# A helical minibinder against an Acidimicrobium polyketide cyclase

## The starting design

The starting design was an 83-residue helical minibinder directed at a polyketide cyclase from Acidimicrobium sp. Every structure and every effect on binding described here was computed, not measured.

Target sequence: MAHYVTTVPSSKTPEEAFAYMSDIRNFALWDKGIKKIDQVVGDGAGVGSGYDITVKGFGGKDSVFRYVTLECDSPTNVLVKGKNWMFTSVDRVTITPTATGCDVTYDAVLTANLVVWPMNIWLGTVFDKVGAVATRGLKKVLA

Starting binder sequence: GVEELVEIFLNFMKKQVEFFKDILLDDDDDDDDTKDIIDDMEATFDSFEDFLKKNMGDPAVQKALQAIMQVLFDNDDFKEFFQ

Modelled complex:
């Protein structure tokens, strides 16, 4: 299990930041680990929206996470859950008003479905690096 | 046999190491510690490979490996991954 949390300040209103972050297709614009996103259920934001998110997998092969939006509470909260055969990801976006816009908190938990392999001791370190790179992109799009 | 299970398990672990290396070698966030982390991961795998090959005759090791491999082979996605 790996856990990454980051808070990014934004000049957007809470409503603007929510509209951007709740449409999961926009994740491809700031998370460079994502090769593409296809929406497979629904059209845009909302509870029950489903997405196939393609990332680089083992040996350069693509891996697809199937994501579903579980909570979508404008303008403060989005919760999504995704999985492939090896990992489950639970991601929460929380939006908090500030005097100059809002703070956007991205709270991600990654769980390995096959936990018996010895290299899982490095999962936290690898996830921290992925999270740090993604945070730089998030800061740019929310500025 | 146990030798075949050892080979299957070690190959799966090696693919995990390669996957983690590919993530860490993404050049957008190249820092001072990345090479050390990769070296530590590879050394850990090499030590475990050596341990397993030297001890695969030990009944306790065989029992543990068989239990692990049963969990993996019960997973349809794991079976598809190895073709």
């Amino acid at each position: 299990m790996a856990h990454y949390v980051t808070t990014v300040p934004s000049s957007k209103t809470p409503e603007e930041a929510f509209a951007y972050m709740s449409d999961i297709r926009n994740f491809a614009l700031w998370d460079k680990g994502i090769k593409k996103i296809d929406q497979v259920v629904g059209d845009g934001a909302g509870v029950g929206s489903g997405y196939d998110i393609t990332v680089k997998g083992f040996g350069g092969k693509d891996s697809v996470f199937r994501y579903v939006t579980l909570e979508c509470d404008s303008p403060t909260n989005v919760l999504v859950k995704g999985k492939n055969w090896m990992f489950t990801s639970v991601d929460r976006v929380t939006i908090t008003p500030t005097a100059t816009g809002c703070d956007v908190t991205y709270d991600a938990v990654l769980t390995a479905n096959l936990v018996v392999w010895p290299m899982n001791i490095w999962l936290g370190t690898v996830f921290d690096k992925v999270g740090a790179v993604a945070t730089r992109g998030l800061k740019k799009v929310l500025a | 046999g146990v030798e075949e299970l050892v080979e299957i398990f070690l190959n799966f672990m090696k693919k995990q190491v390669e996957f983690f290396k590919d993530i860490l070698l993404d050049d957008d966030d190249d820092d001072d510690d990345t090479k050390d982390i990769i070296d530590d991961m590879e050394a850990t795998f090499d030590s475990f490979e050596d341990f397993l090959k030297k001890n695969m005759g030990d009944p306790a090791v065989q029992k543990a490996l068989q239990a692990i491999m049963q969990v993996l082979f019960d997973n349809d996605d794991f079976k598809e991954f190895f073709q």

The binder lay across a largely hydrophobic surface. Its helix 1 supplied much of the contact, with Phe12, Gln16, Phe19, Phe20 and Leu24 running from target Trp85, Trp117 and Phe58 to target Trp122 and Val126. Helix 2 lay alongside target Trp122 and Thr125, and helix 4 reached target Trp85 and Phe58. Between helices 1 and 2, an acidic loop formed salt bridges with target Lys32, Lys129 and Arg136.

Each mutant was compared with the parent sequence, meaning the best design up to that point. Mutations always refer to the binder.

## Helices 1 and 2 on the hydrophobic face

Phe12Trp enlarged a helix 1 ring that rested against target Trp85 and Trp117. The mutant was a poorer predicted binder, and the parent sequence was retained. The complex could not be modelled with confidence, so no contacts could be assigned to the tryptophan, and the reason it fared worse in this background remained unclear.

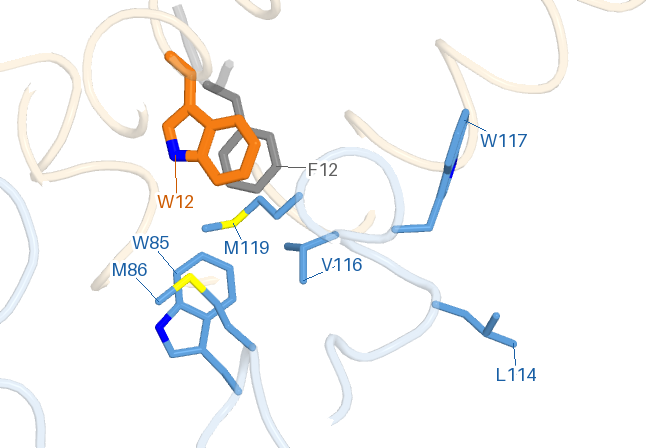
Phe12Trp near target Trp85, Met86, Trp117 and Met119, with the old side chain in gray, the new one in orange and target residues in blue. Here and below, any dashes link polar atoms that lie close in one sampled model; the text follows the consensus of the predictions, so the two can differ.

Asp40Trp replaced a helix 2 carboxylate that lay against target Trp122. Predicted affinity increased greatly, and the mutant became the parent sequence. The new indole contacted both Trp122 and Thr125 of the target, and a broad aromatic surface probably suited that spot better than a charge, which is costly to shield from water.

The surrounding interface shifted as well. Binder Val17 moved from target Met119 to Trp122, while binder Phe19 reached Met119 and binder Gln16 gained a hydrogen bond to its backbone. Binder Thr34 lost its hydrogen bond to target Lys129, and binder Phe48 left target Pro118.

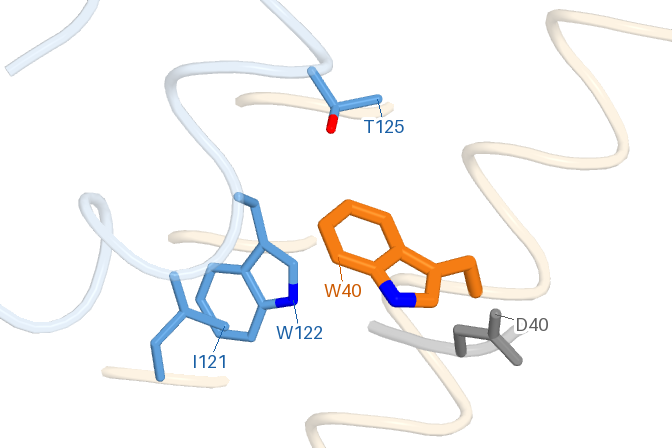
Asp40Trp with target Ile121, Trp122 and Thr125.

Gln16Met changed a helix 1 residue that sat among target Phe58, Pro118 and Met119 and made that backbone hydrogen bond. This mutant was a better predicted binder and was carried forward. Methionine gave up the hydrogen bond but kept the same neighbours and added target Val116. Binder Phe19 also reached target Met86, although binder Asp22 lost a salt bridge to target Lys56. In such nonpolar surroundings, a flexible hydrophobic side chain was apparently worth more than a polar one with a hydrogen bond.

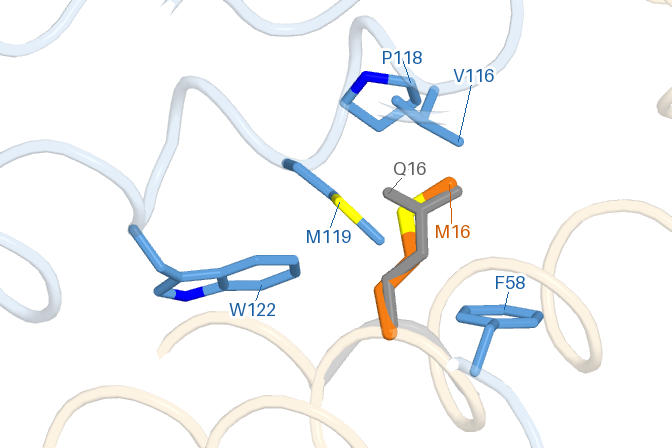
Gln16Met among target Phe58, Val116, Pro118, Met119 and Trp122.

Met13Gln made the reverse exchange one turn earlier, where the methionine leaned on target Pro118. Predicted affinity decreased, so Met13 stayed. The glutamine still touched Pro118 and formed a hydrogen bond to the backbone of target Trp117. However, binder Phe9 lost Pro118, and binder Met16 traded target Val116 and Pro118 for Met86 and Trp122. The new hydrogen bond seemed not to compensate for the disturbed packing around the proline.

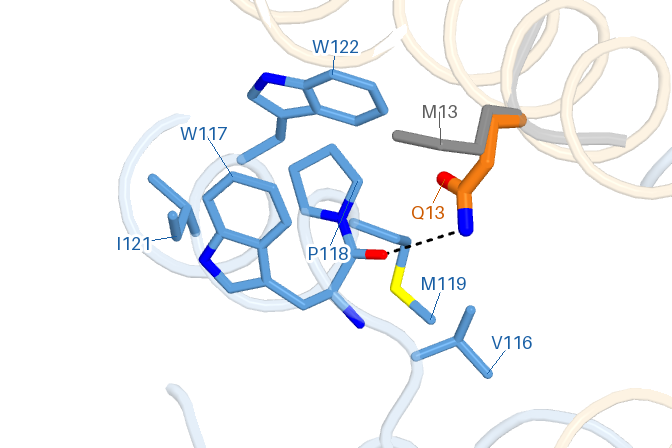
Met13Gln beside target Val116, Trp117, Pro118 and Met119.

Leu24Asn put a small amide near the end of helix 1, where leucine had contacted target Val126 and Lys129. The result was a much poorer predicted binder, which was discarded. Asparagine only grazed those two residues. Farther away, binder Phe12 and Met16 lost target Phe58 and binder Phe9 lost target Pro118, despite new contacts from binder Phe20 to target Phe87 and from binder Phe78 to target Trp85. This suggested that the leucine helped to seat the whole helix, although asparagine's low helix propensity may also have mattered.

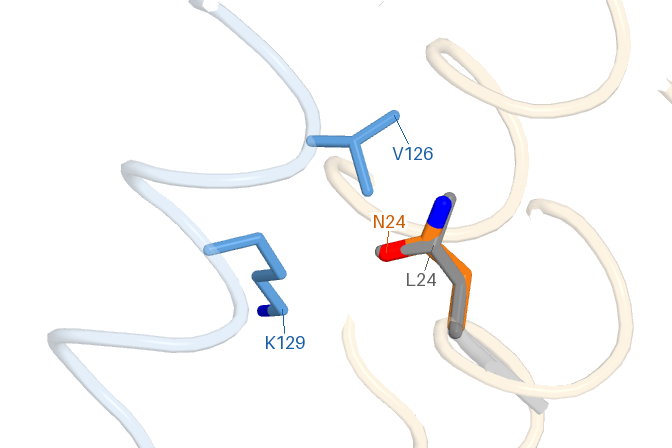
Leu24Asn with target Val126 and Lys129.

## Side chains near target Phe58 and Trp122

Phe81Met removed a helix 4 ring that met target Phe58 and Gly59. Predicted affinity was essentially unchanged, and the parent sequence stood. Methionine stayed against Phe58 and touched target Trp85 in place of Gly59, so one hydrophobic side chain appeared able to substitute for another here.

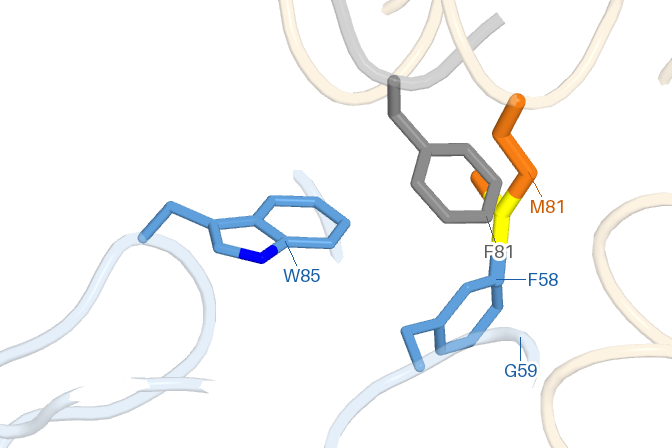
Phe81Met with target Phe58, Gly59 and Trp85.

In Phe45Asn, the residue replaced was on helix 2 and only brushed target Trp122. The mutant was a comparable predicted binder and was not adopted. Asparagine was just as marginal a neighbour of Trp122, which suggested that the phenyl ring had added little to the interface.

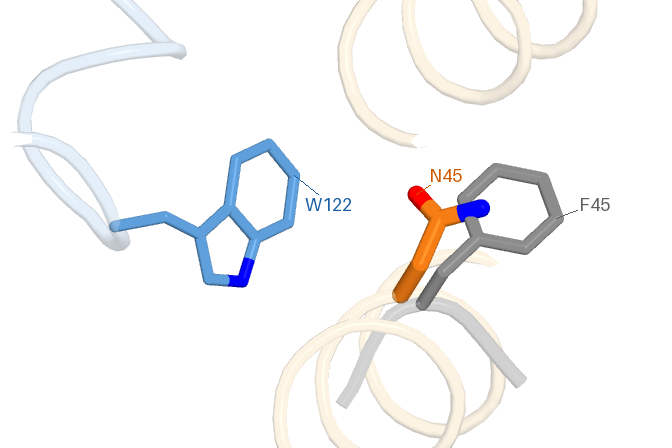
Phe45Asn and target Trp122.

Lys15Arg exchanged one basic residue for another on helix 1, where the lysine lay along target Phe58. There was no appreciable change in predicted affinity, and lysine was kept. Arginine made the same contact, presumably because either long side chain could cover the ring while leaving its charge exposed to water.

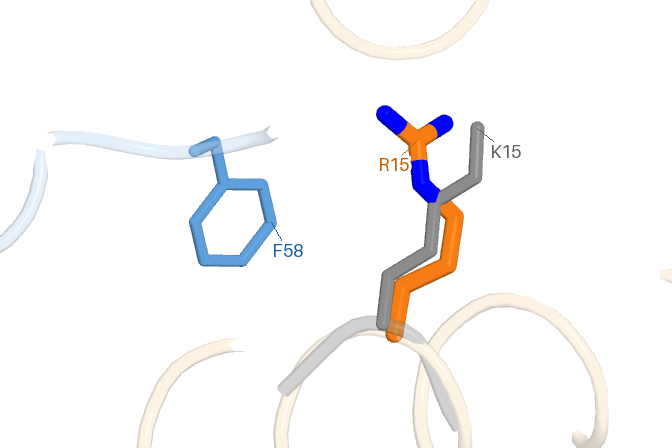
Lys15Arg against target Phe58.

## The acidic loop

Asp29Tyr removed a loop charge that formed salt bridges with target Lys129 and Arg136. Predicted affinity stayed about level, leaving the parent sequence in place. The tyrosine contacted target Val130 and Val133 and formed a hydrogen bond to the backbone of target Gly33. Binder Asp22 regained its salt bridge to target Lys56, while binder Phe19 lost target Met86 and binder Ile37 lost target Lys129. The gains and losses may have roughly cancelled.

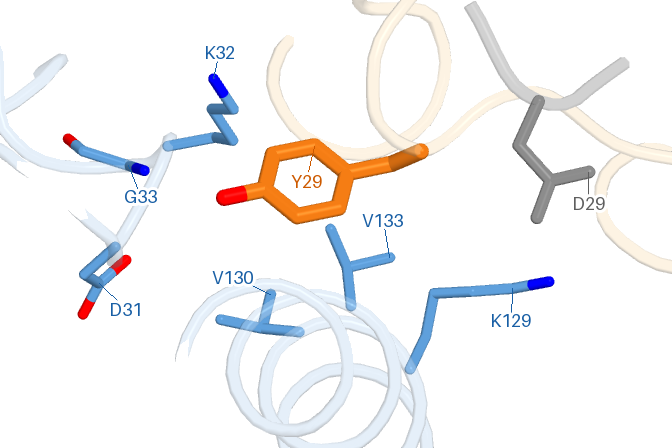
Asp29Tyr, with the old binder laid onto the new pose, near target Gly33, Lys129, Val130 and Val133.

Asp28Glu lengthened the neighbouring acid, which by then had only a glancing contact with target Arg136. The mutant was neither a better nor a poorer predicted binder and was set aside. Glutamate made a similarly slight contact with target Lys32, so neither acid seemed to be closely engaged.

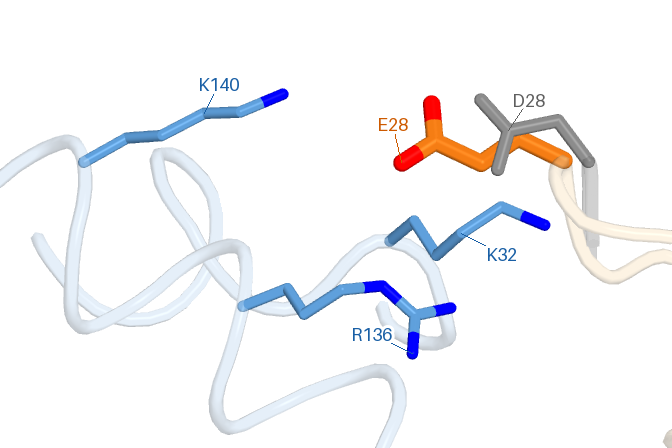
Asp28Glu near target Lys32, Arg136 and Lys140.

## Around target Val115 to Trp122

Phe12Trp was tested again, now in a parent sequence carrying Asp40Trp + Gln16Met, where the phenylalanine contacted target Phe58. Predicted affinity increased, and the mutation was kept. The tryptophan spanned target Phe58 and Trp85 and formed a hydrogen bond to the backbone of target Val115, which a phenyl ring cannot do.

The same mutation had lowered predicted affinity in the starting design. Position 12 had since changed neighbours, so the intervening mutations had probably placed it where an indole could fit, although neither could be credited individually.

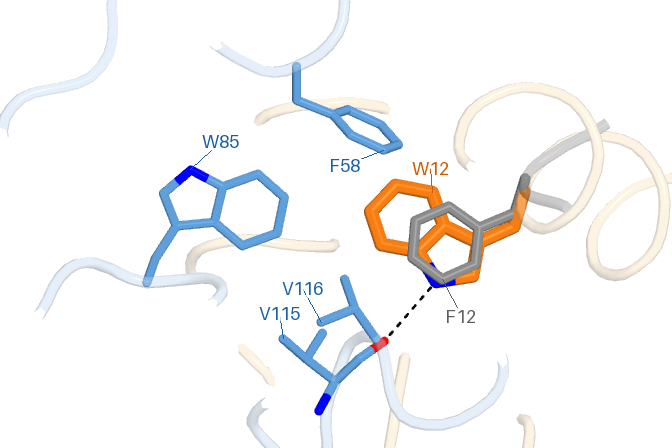
Phe12Trp with target Phe58, Trp85, Val115 and Val116.

Phe45Tyr added a hydroxyl to the helix 2 ring at the fringe of target Trp122. Predicted affinity hardly moved, and phenylalanine remained. Like asparagine before it, tyrosine made little contact, consistent with a position largely outside the interface.

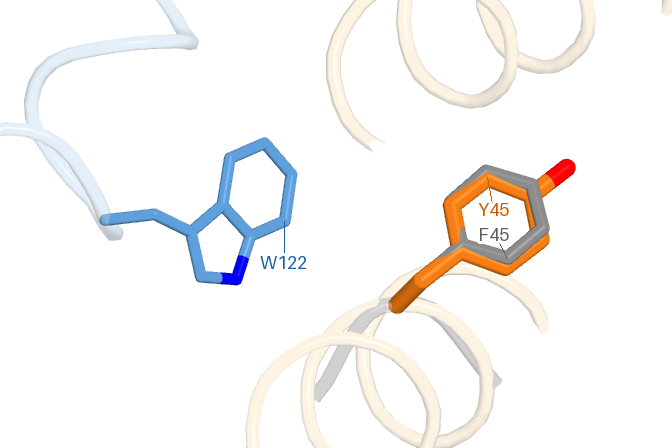
Phe45Tyr and target Trp122.

Met16Glu introduced a charge where methionine nestled among target Phe58, Val116, Pro118 and Met119. Predicted affinity decreased sharply, and Met16 was retained. Glutamate touched all the same residues and, like the original glutamine, formed a hydrogen bond to the Met119 backbone. The likely cost was burying a carboxylate with no positive partner. Methionine had now outperformed both a neutral polar residue and a charged one here, even though each offered an extra hydrogen bond.

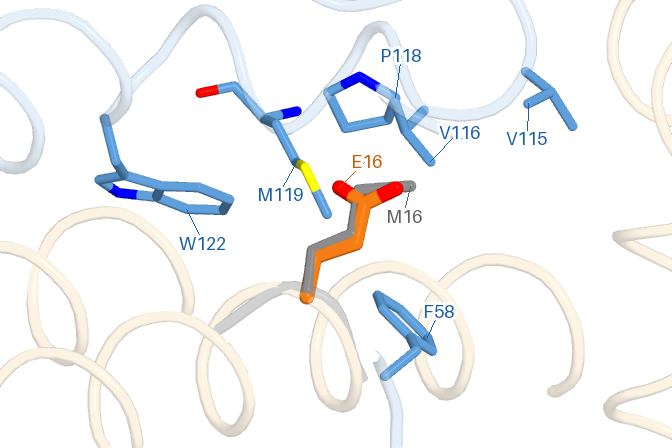
Met16Glu among target Phe58, Val116, Pro118, Met119 and Trp122.

## The flanks of the interface

Asp33Glu + Val71Phe + Asp77His altered separate helices at once. Asp33 on helix 2 scarcely reached target Lys129, Val71 on helix 3 touched target Leu114, and Asp77 on helix 4 lay against target Trp85. Together the mutations gave a better predicted binder, which became the parent sequence.

Glu33 lay along Lys129 and formed a salt bridge with it, Phe71 covered target Val115 as well as Leu114, and His77 kept the Trp85 contact. A longer acid, a larger hydrophobic surface and the removal of a negative charge beside an indole were all plausible contributors, but none was tested alone.

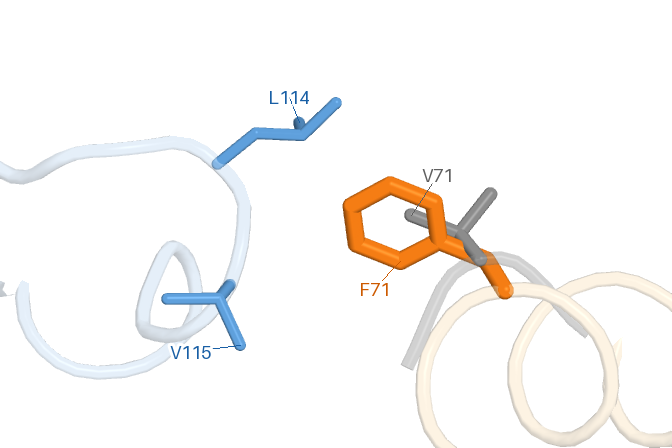
Val71Phe with target Leu114 and Val115.

Leu72Met changed the adjacent helix 3 residue, which rested on target Val115. This mutant was a poorer predicted binder, so leucine stayed. Methionine largely lost touch with Val115, and across the interface binder Asp29 no longer lay against target Arg136. The branched leucine probably fitted the valine more closely than the slender, flexible methionine did.

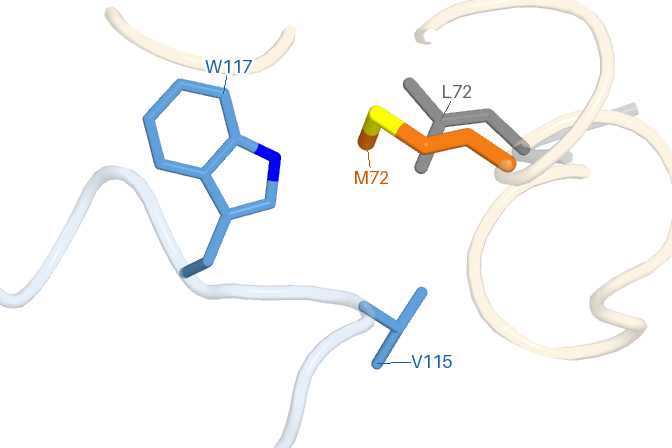
Leu72Met near target Val115 and Trp117.

Phe45Tyr was revisited in the updated parent sequence, where the phenylalanine still only skimmed target Trp122. It again gave an equivalent predicted binder and was not taken up. The tyrosine remained peripheral, so the changes elsewhere had apparently opened no new role for this position.

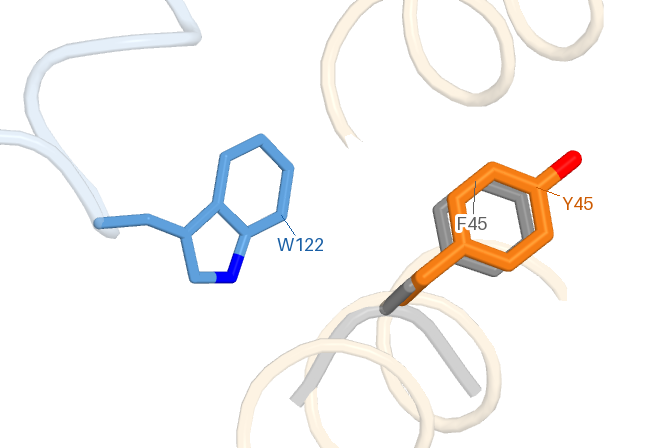
Phe45Tyr beside target Trp122.

## The overall best design

The best design carried Phe12Trp + Gln16Met + Asp33Glu + Asp40Trp + Val71Phe + Asp77His. It was a far better predicted binder than the starting design, and its interface was modelled with confidence.

Final binder sequence: GVEELVEIFLNWMKKMVEFFKDILLDDDDDDDETKDIIDWMEATFDSFEDFLKKNMGDPAVQKALQAIMQFLFDNDHFKEFFQ

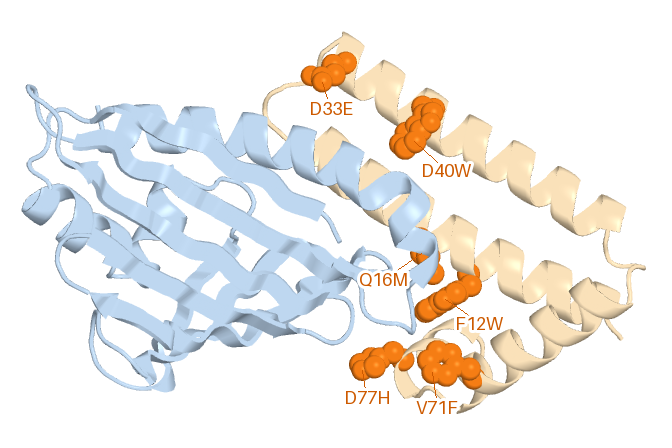
The whole final complex, with the target in pale blue, the binder in pale orange and the side chains that differ from the start as orange spheres.

## What the predictions favored for this target

The predictions favored continuous hydrophobic cover along helix 1: nonpolar methionines at binder positions 13 and 16 around target Pro118, and leucine at 24 against target Val126 and Lys129. Binder Phe19 and Phe20 also lay in this core but were never varied. Tryptophan at 40 suited target Trp122 and Thr125, while tryptophan at 12 suited target Phe58, Trp85 and Val115 only once positions 16 and 40 had changed.

On the flanks, leucine at 72 was preferred against target Val115, and Glu33, Phe71 and His77 were favored as a set. The substitutions tried at 15, 28, 29, 45 and 81 made little difference. The changes to avoid were polar residues at 13, 16 and 24, especially a buried charge at 16 or a small amide at 24. At 13 and 16, a backbone hydrogen bond did not make up for the loss of a hydrophobic side chain.